# Fitting a nanobody to a loop and a helix

A binder at this site has a mixed chemical problem to solve. The target, an ArsR/SmtB family transcription factor from Actinomycetes, presents an acidic loop beside a polar helix and aromatic side chains on nearby strands. Greasy surfaces invite cover, but any charge buried along the way needs a partner. Every structure and binding effect we will see is computed, and none has been measured.

Here is the target: MFSEAELQAVFRALSNPARRQMLAWLKEPMGFPGQELDDVEIGVCVTDIQQRAGLSQPTTSQYLAMLRQAGLVVATRRGKWTYYRRDEANIARLLKTLSDVF

And here is the starting nanobody: QVQLQESGGGLVQAGGSLRLSCAASGNIGFILRMGWYRQAPGKEREFVAGINYRGYTKYADSVKGRFTISRDNAKNTVYLQMNSLKPEDTAVYYCAVYEYARGSIGEVKDYWGQGTQVTVSS

Co-folded model of the target and the binder:
Amino acid sequence: MFSEAELQAVFRALSNPARRQMLAWLKEPMGFPGQELDDVEIGVCVTDIQQRAGLSQPTTSQYLAMLRQAGLVVATRRGKWTYYRRDEANIARLLKTLSDVF
Amino acid sequence: QVQLQESGGGLVQAGGSLRLSCAASGNIGFILRMGWYRQAPGKEREFVAGINYRGYTKYADSVKGRFTISRDNAKNTVYLQMNSLKPEDTAVYYCAVYEYARGSIGEVKDYWGQGTQVTVSS
Repeated sequence: MFSEAELQAVFRALSNPARRQMLAWLKEPMGFPGQELDDVEIGVCVTDIQQRAGLSQPTTSQYLAMLRQAGLVVATRRGKWTYYRRDEANIARLLKTLSDVF
Repeated sequence: QVQLQESGGGLVQAGGSLRLSCAASGNIGFILRMGWYRQAPGKEREFVAGINYRGYTKYADSVKGRFTISRDNAKNTVYLQMNSLKPEDTAVYYCAVYEYARGSIGEVKDYWGQGTQVTVSS
């Protein structure tokens, strides 16, 4: 179950269409042109997300941080590159909470 | 549009080396990957080597350990160092570039060079 504070963070993170689009794209990591097979477990590089979204680097980073703080995505740093993937376990827990409450 | 300029091909004896270069110029967006393909007479074009914007490389099995791909991002240039060349490496080598196009959100395009001949004599 998500707390009220956790649910508030989720709803705020998802209130923006670009952030919803980023989360939706991450359902299919191999749909990103810069994705390599070696990346499957760690996620999609922030640069590829930025380029696909057509947003500035600061905006992309802010949006992904909001999704991460809401528990919807996980960041992994390798060298100078940061990767994001969906937190599928936490998203499943969120969906169960929503189904129980709404 | 993006233009590709290949160089470095030629005639070389078996066991020798060549270094190919391919420079991208023009209205370049964000280059996702650059690579090399080859086509021998009567055969289909085949992948040789690729390098992406993060530095990850891939090689065809037939060239692993003999060829090395590298790039210079400041020059938008990709290189293929070909060592221990064999007669079966004889082909036209094509540079390819895959990018997010400038001026279009989310649009990916590929560009191809005119090719450079590599001939390996026995």

Numbering runs sequentially along each chain. In CDR1, the binder's Phe30 rests against target Thr47 and Gln51, while its Leu32 and Arg33 meet target Pro33. CDR2 reaches the acidic loop and the target's Trp81 and Tyr83. CDR3 lies across target Pro33 and the helix. We compare each variant with the running best, initially this design.

## Y100W

Y100W, in CDR3, is predicted to be harmful. The binder's Tyr100 lies against target Pro33, Gln51 and Arg52 and hydrogen-bonds to Asp48. With tryptophan, the complex cannot be modelled reliably. The larger ring, lacking a hydroxyl, may fit this polar spot poorly.

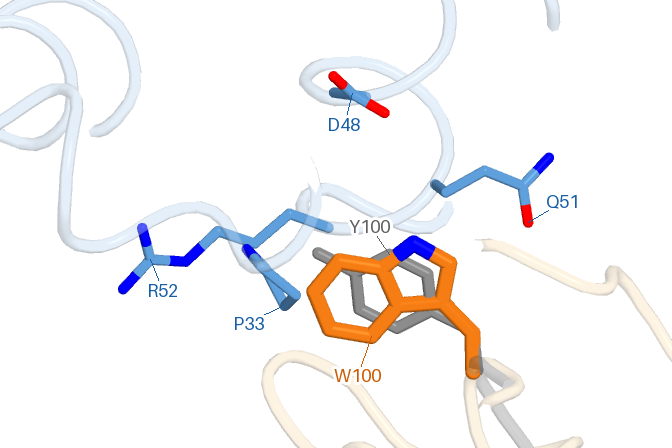
Y100W beside target Pro33, Asp48, Gln51 and Arg52, with the old side chain gray, the new one orange and the target's residues blue. These views use one predicted model apiece and draw its polar contacts as dashes; a bond that most other predictions lack is treated as absent in the text.

## Y100M/G106L

The calculation disfavors Y100M/G106L. Methionine gives up the ring and hydroxyl of the binder's Tyr100, while leucine adds bulk where Gly106 only brushes target Gln51 and Arg52. No dependable binding geometry emerges, and either substitution could be responsible.

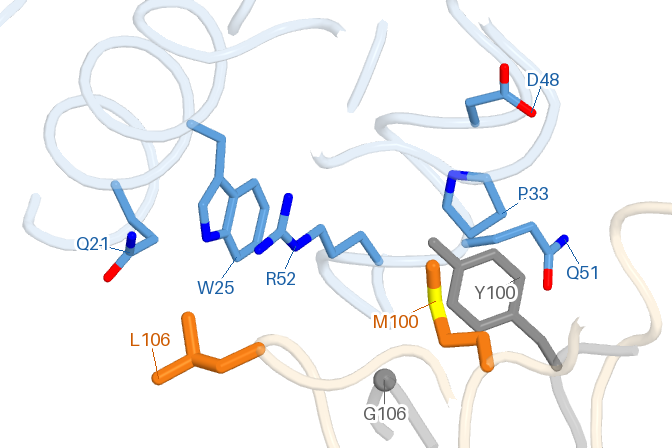
Y100M/G106L with target Gln21, Trp25, Pro33, Asp48, Gln51 and Arg52.

## Y53F/I105F

With Y53F/I105F, the nanobody is predicted to bind more weakly. Its Tyr53, in CDR2, sits against target Thr47 and Trp81 and hydrogen-bonds to the Asp48 backbone. Its Ile105 skims target Arg52, Ala53 and Gly54. The variant's placement is uncertain, so the missing hydroxyl and the added bulk both remain suspects.

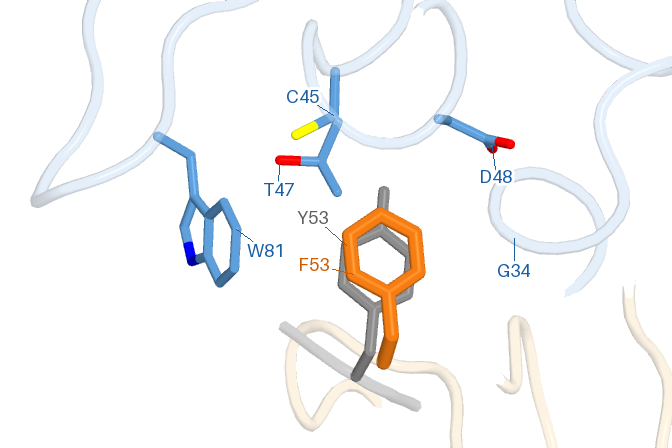
Y53F with target Gly34, Cys45, Thr47, Asp48 and Trp81.

## Y98F/S104T/I105G

Y98F/S104T/I105G is predicted to be helpful and becomes the running best. These CDR3 positions hardly engage the target. The binder's residue 98 loses a faint contact with target Pro33, residue 104 has no lasting contact either way, and Gly105 only grazes target Gln51 and Arg52. Those contacts do not explain the gain, though glycine might let the loop settle differently.

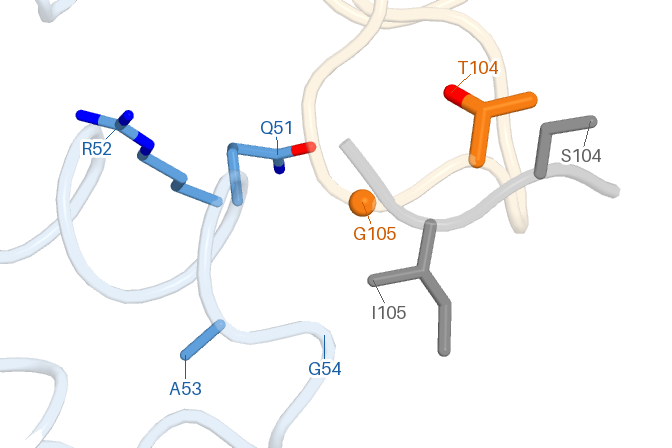
I105G and S104T near target Gln51, Arg52, Ala53 and Gly54.

## L32R

L32R is strongly disfavored by the calculation. The binder's Leu32 rests on target Pro33, and with arginine there the model finds no convincing arrangement. A long, charged side chain probably sits badly against proline's nonpolar ring.

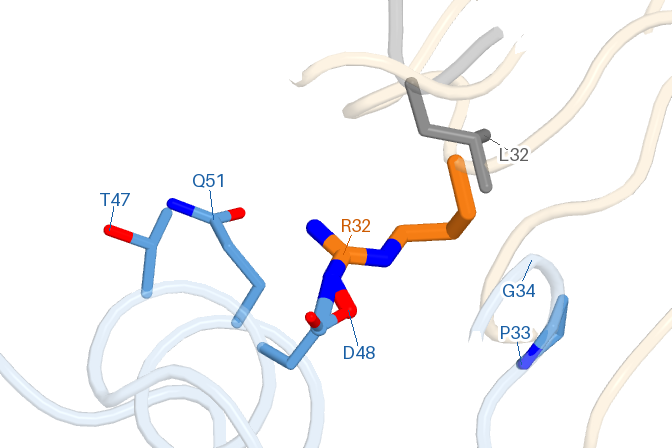
L32R with target Pro33, Gly34, Thr47, Asp48 and Gln51.

## Y56D/G106A

Y56D/G106A is predicted to weaken binding. In the running best, the binder's Tyr56 lies against target Asp38, so aspartate brings like charges together. The binder's Gly106 has a backbone hydrogen bond to target Gln51, whereas alanine leans on Arg52 instead. The binder's Arg54 also loses its bond to the target's Gly34 backbone. Repulsion is a plausible cause, but the substitutions are not tested apart.

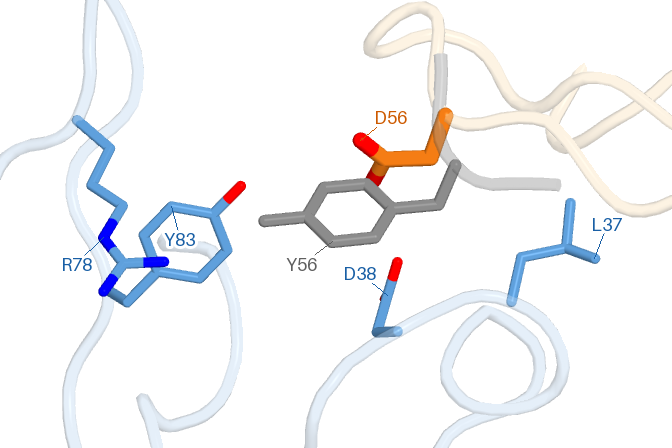
Y56D with target Leu37, Asp38, Arg78 and Tyr83.

## R54I

For R54I, the prediction is much weaker binding. The binder's Arg54 forms salt bridges with target Asp38 and Asp48, hydrogen-bonds to Tyr83 and the Gly34 backbone, and lies along Cys45, Trp81 and Tyr83. Isoleucine yields no trustworthy complex. Short, branched and neutral, it presumably leaves this acidic patch without a partner.

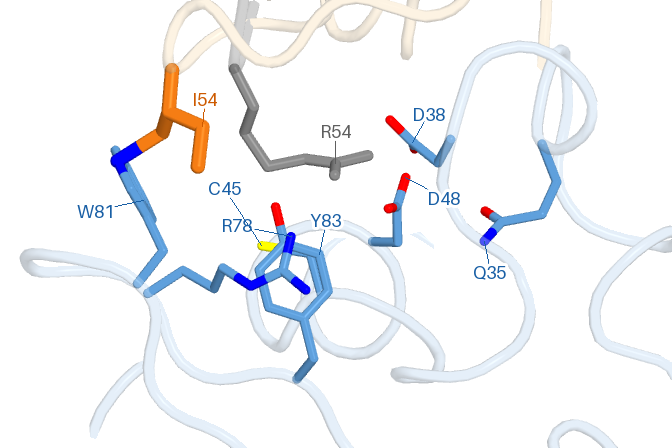
R54I among target Gln35, Asp38, Cys45, Asp48, Arg78, Trp81 and Tyr83.

## N52T/Y56L/Y100D

N52T/Y56L/Y100D is predicted to be very harmful. Beforehand, the binder's Asn52 touches target Leu37 and hydrogen-bonds to Asp38, its Tyr56 covers Asp38, and its Tyr100 bonds to target Asp48. Afterward, the binding mode is unresolved. An aspartate near target Asp48 could be repelled, but we cannot separate that from the CDR2 changes.

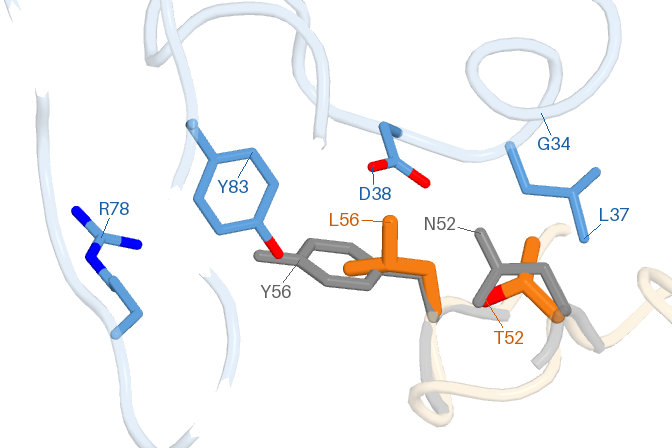
Y56L and N52T, with the variant laid onto the earlier design's pose, near target Gly34, Leu37, Asp38, Arg78 and Tyr83.

## I51V/Y53H

The calculation also disfavors I51V/Y53H. Valine loses the slight contact between the binder's Ile51 and target Leu37. Histidine keeps Tyr53's contacts with target Thr47 and Asp48, hydrogen bond included, but no longer reaches Trp81. The binder's Leu32 gains contact with target Gln51. The lost aromatic contact may be the cost, although valine could contribute.

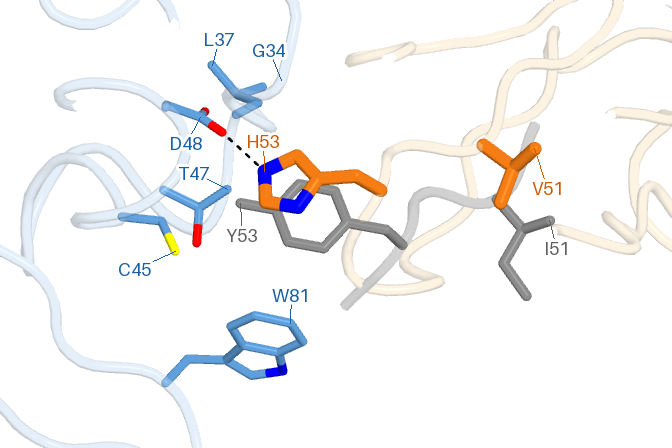
Y53H and I51V with target Gly34, Leu37, Cys45, Thr47, Asp48 and Trp81.

## L32G

The L32G variant is predicted to bind more tightly, and we carry it forward. Glycine keeps little of leucine's contact with target Pro33. However, the binder's Phe98 now meets that proline, and its Tyr100 gains packing against target Phe32 and Asp48. Removing the side chain seems to let CDR3 close in. A need for room would also fit arginine's poor showing here.

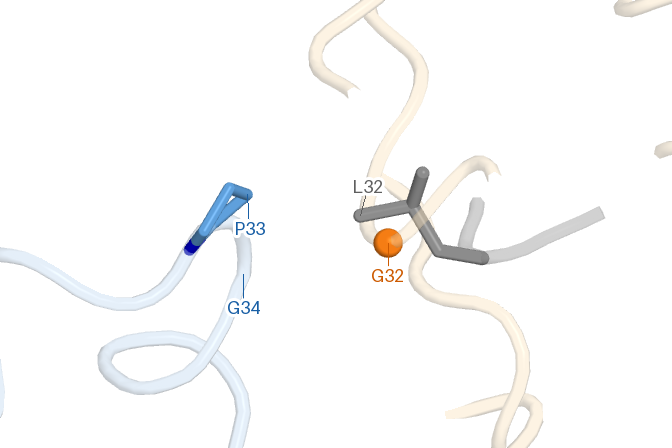
L32G beside target Pro33 and Gly34.

## M34D/A101G

M34D/A101G is favored by the calculation and becomes the running best. The binder's residue 34 makes no lasting target contact before or after, and its Gly101 gains only a light touch on target Gln51.

The larger changes lie elsewhere. The binder's Tyr53 gains target Gly34, its Tyr56 meets target Glu36, and its Arg54 takes over a salt bridge to Glu36 from Arg33. Its Asn52 lets go of target Leu37 and Asp38. The gain looks indirect, and neither substitution can claim it alone. Position 34 usually faces a nanobody's core, so aspartate there warrants a folding check.

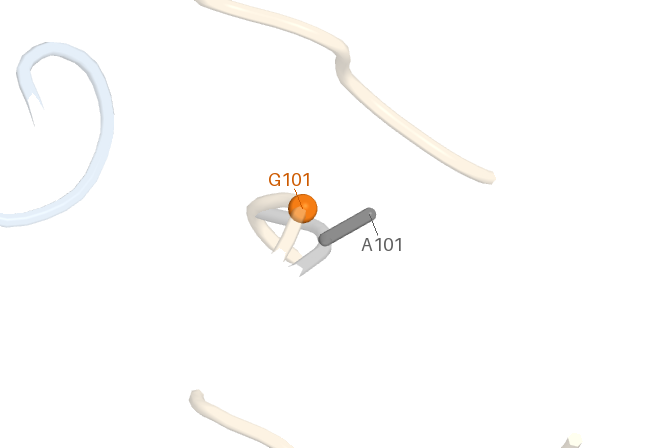
A101G, with no target residue close enough to be drawn.

## Y100I

Y100I is predicted to do substantial harm. By now the binder's Tyr100 touches target Phe32, Pro33, Asp48, Gln51 and Arg52, and hydrogen-bonds to Asp48 and the Gly34 backbone. Isoleucine keeps most of that packing but loses Phe32 and the hydrogen bonds. Together with the tryptophan result, this suggests that hydrophobic bulk is insufficient and that tyrosine's shape and hydroxyl matter.

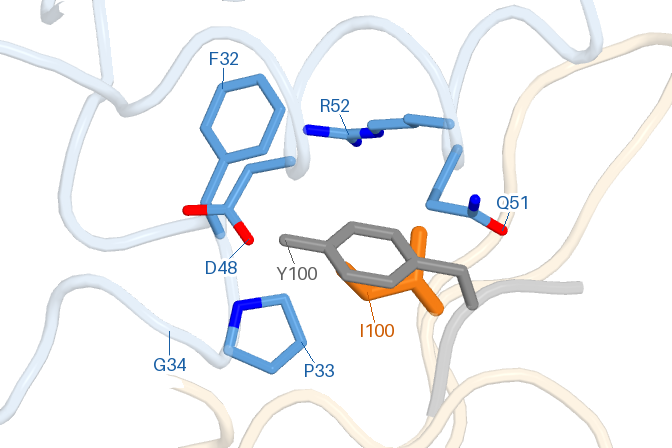
Y100I with target Phe32, Pro33, Gly34, Asp48, Gln51 and Arg52.

## Y100R/G101S

Y100R/G101S is predicted to bind far more weakly, and in a different orientation. The binder's Arg100 still bonds to the target's Gly34 backbone and adds a salt bridge to Glu36, but it abandons tyrosine's contacts with Phe32, Pro33 and the helix. The binder's Ser101 loses glycine's faint contact with target Gln51. A new salt bridge apparently cannot repay those losses, though serine may share the blame.

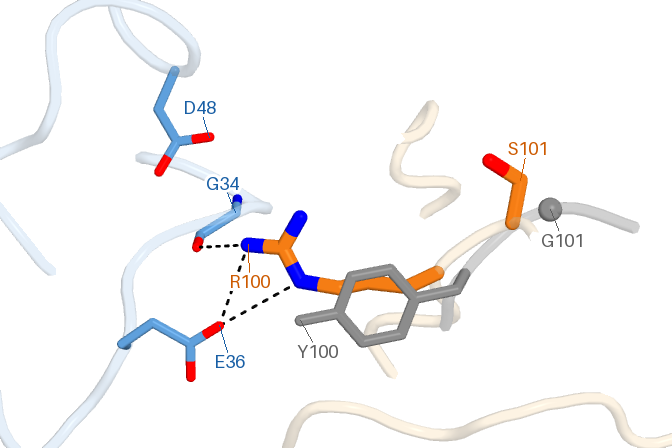
Y100R/G101S, with the old binder laid onto the new pose, near target Gly34, Glu36 and Asp48.

## K58R

K58R is predicted to be harmless but no help, so the running best stands. Either side chain in this CDR2 position lies against target Leu37. The binder's Arg54 trades salt bridges with target Glu36 and Asp48 for one with Asp39. Its Asn52 gains a hydrogen bond to target Glu36, and its Arg33 leaves target Leu37. These exchanges appear to balance.

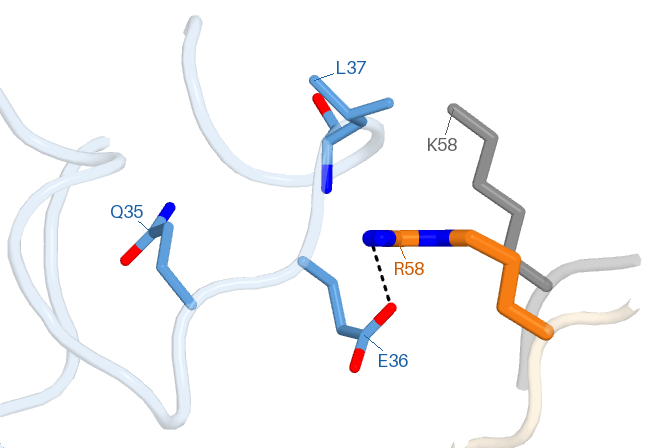
K58R with target Gln35, Glu36 and Leu37.

## V108I

The calculation is essentially indifferent to V108I, and valine stays. The binder's Val108 touches target Pro33, and isoleucine extends that contact to Arg52. There seems to be room for another carbon, but added contact need not improve a design.

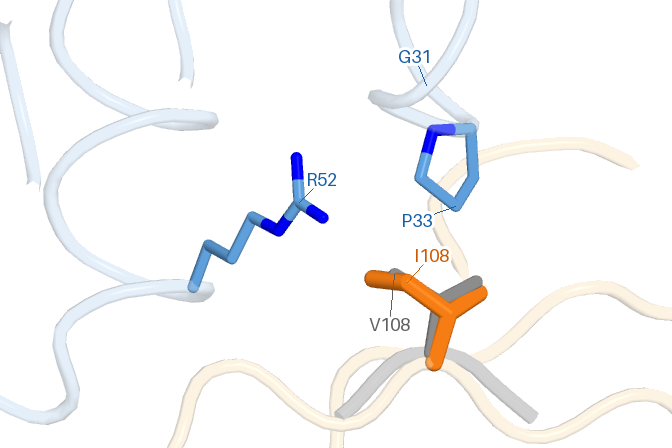
V108I with target Gly31, Pro33 and Arg52.

## R54K

R54K leaves predicted binding about the same and is not carried forward. Lysine keeps arginine's contact with target Trp81 and its hydrogen bond to Tyr83. It loses Cys45 and the Gly34 backbone, and forms a salt bridge with Asp38 in place of Glu36 and Asp48. The binder's Val108 also gains target Arg52. Set beside isoleucine, this suggests that a long, positive side chain matters more than which carboxylate it meets.

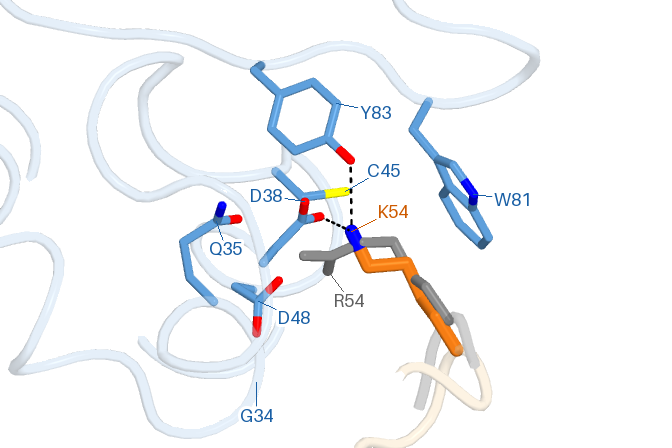
R54K among target Gly34, Gln35, Asp38, Cys45, Asp48, Trp81 and Tyr83.

## The final design

The best design overall carries L32G/M34D/Y98F/A101G/S104T/I105G. The calculation favors it strongly over the start and models its interface with confidence.

Its sequence is: QVQLQESGGGLVQAGGSLRLSCAASGNIGFIGRDGWYRQAPGKEREFVAGINYRGYTKYADSVKGRFTISRDNAKNTVYLQMNSLKPEDTAVYYCAVFEYGRGTGGEVKDYWGQGTQVTVSS

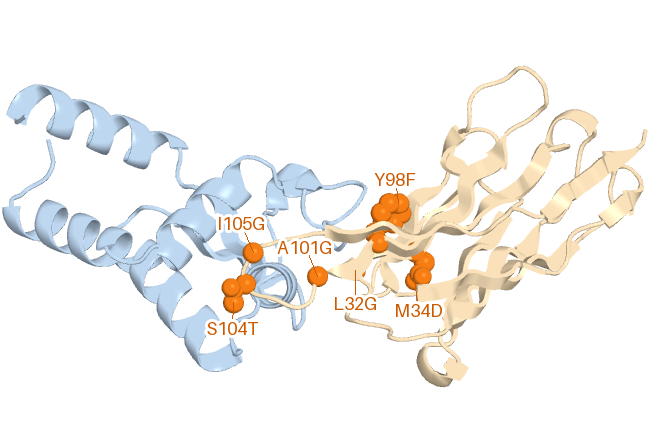
The whole final complex, with the target pale blue, the binder pale orange and the side chains that differ from the start as orange spheres.

## What this target wants

The predictions favor keeping the central side chains and adjusting their surroundings. Binder position 100 prefers tyrosine, spanning target Pro33 and the helix while hydrogen-bonding to Asp48 and the Gly34 backbone. Position 54 wants arginine or lysine, reaching past target Trp81 to acidic partners. Tyrosine at 53 links target Trp81 to Thr47 and Asp48, though it is only ever replaced alongside another change.

Around these, the binder's Phe30 covers target Thr47 and Gln51, its Arg33, Phe98 and Val108 gather around target Pro33, and its Asn52, Tyr56 and Lys58 follow the loop. Position 58 accepts either lysine or arginine, and 108 either valine or isoleucine. Glycine is favored at binder position 32 on its own, and at 101 and 105 within combinations.

The predictions argue against arginine at 32, a short hydrophobic residue at 54 and replacing Tyr100. More tentatively, they discourage acidic side chains facing the target's carboxylates, and added bulk at binder positions 105 and 106.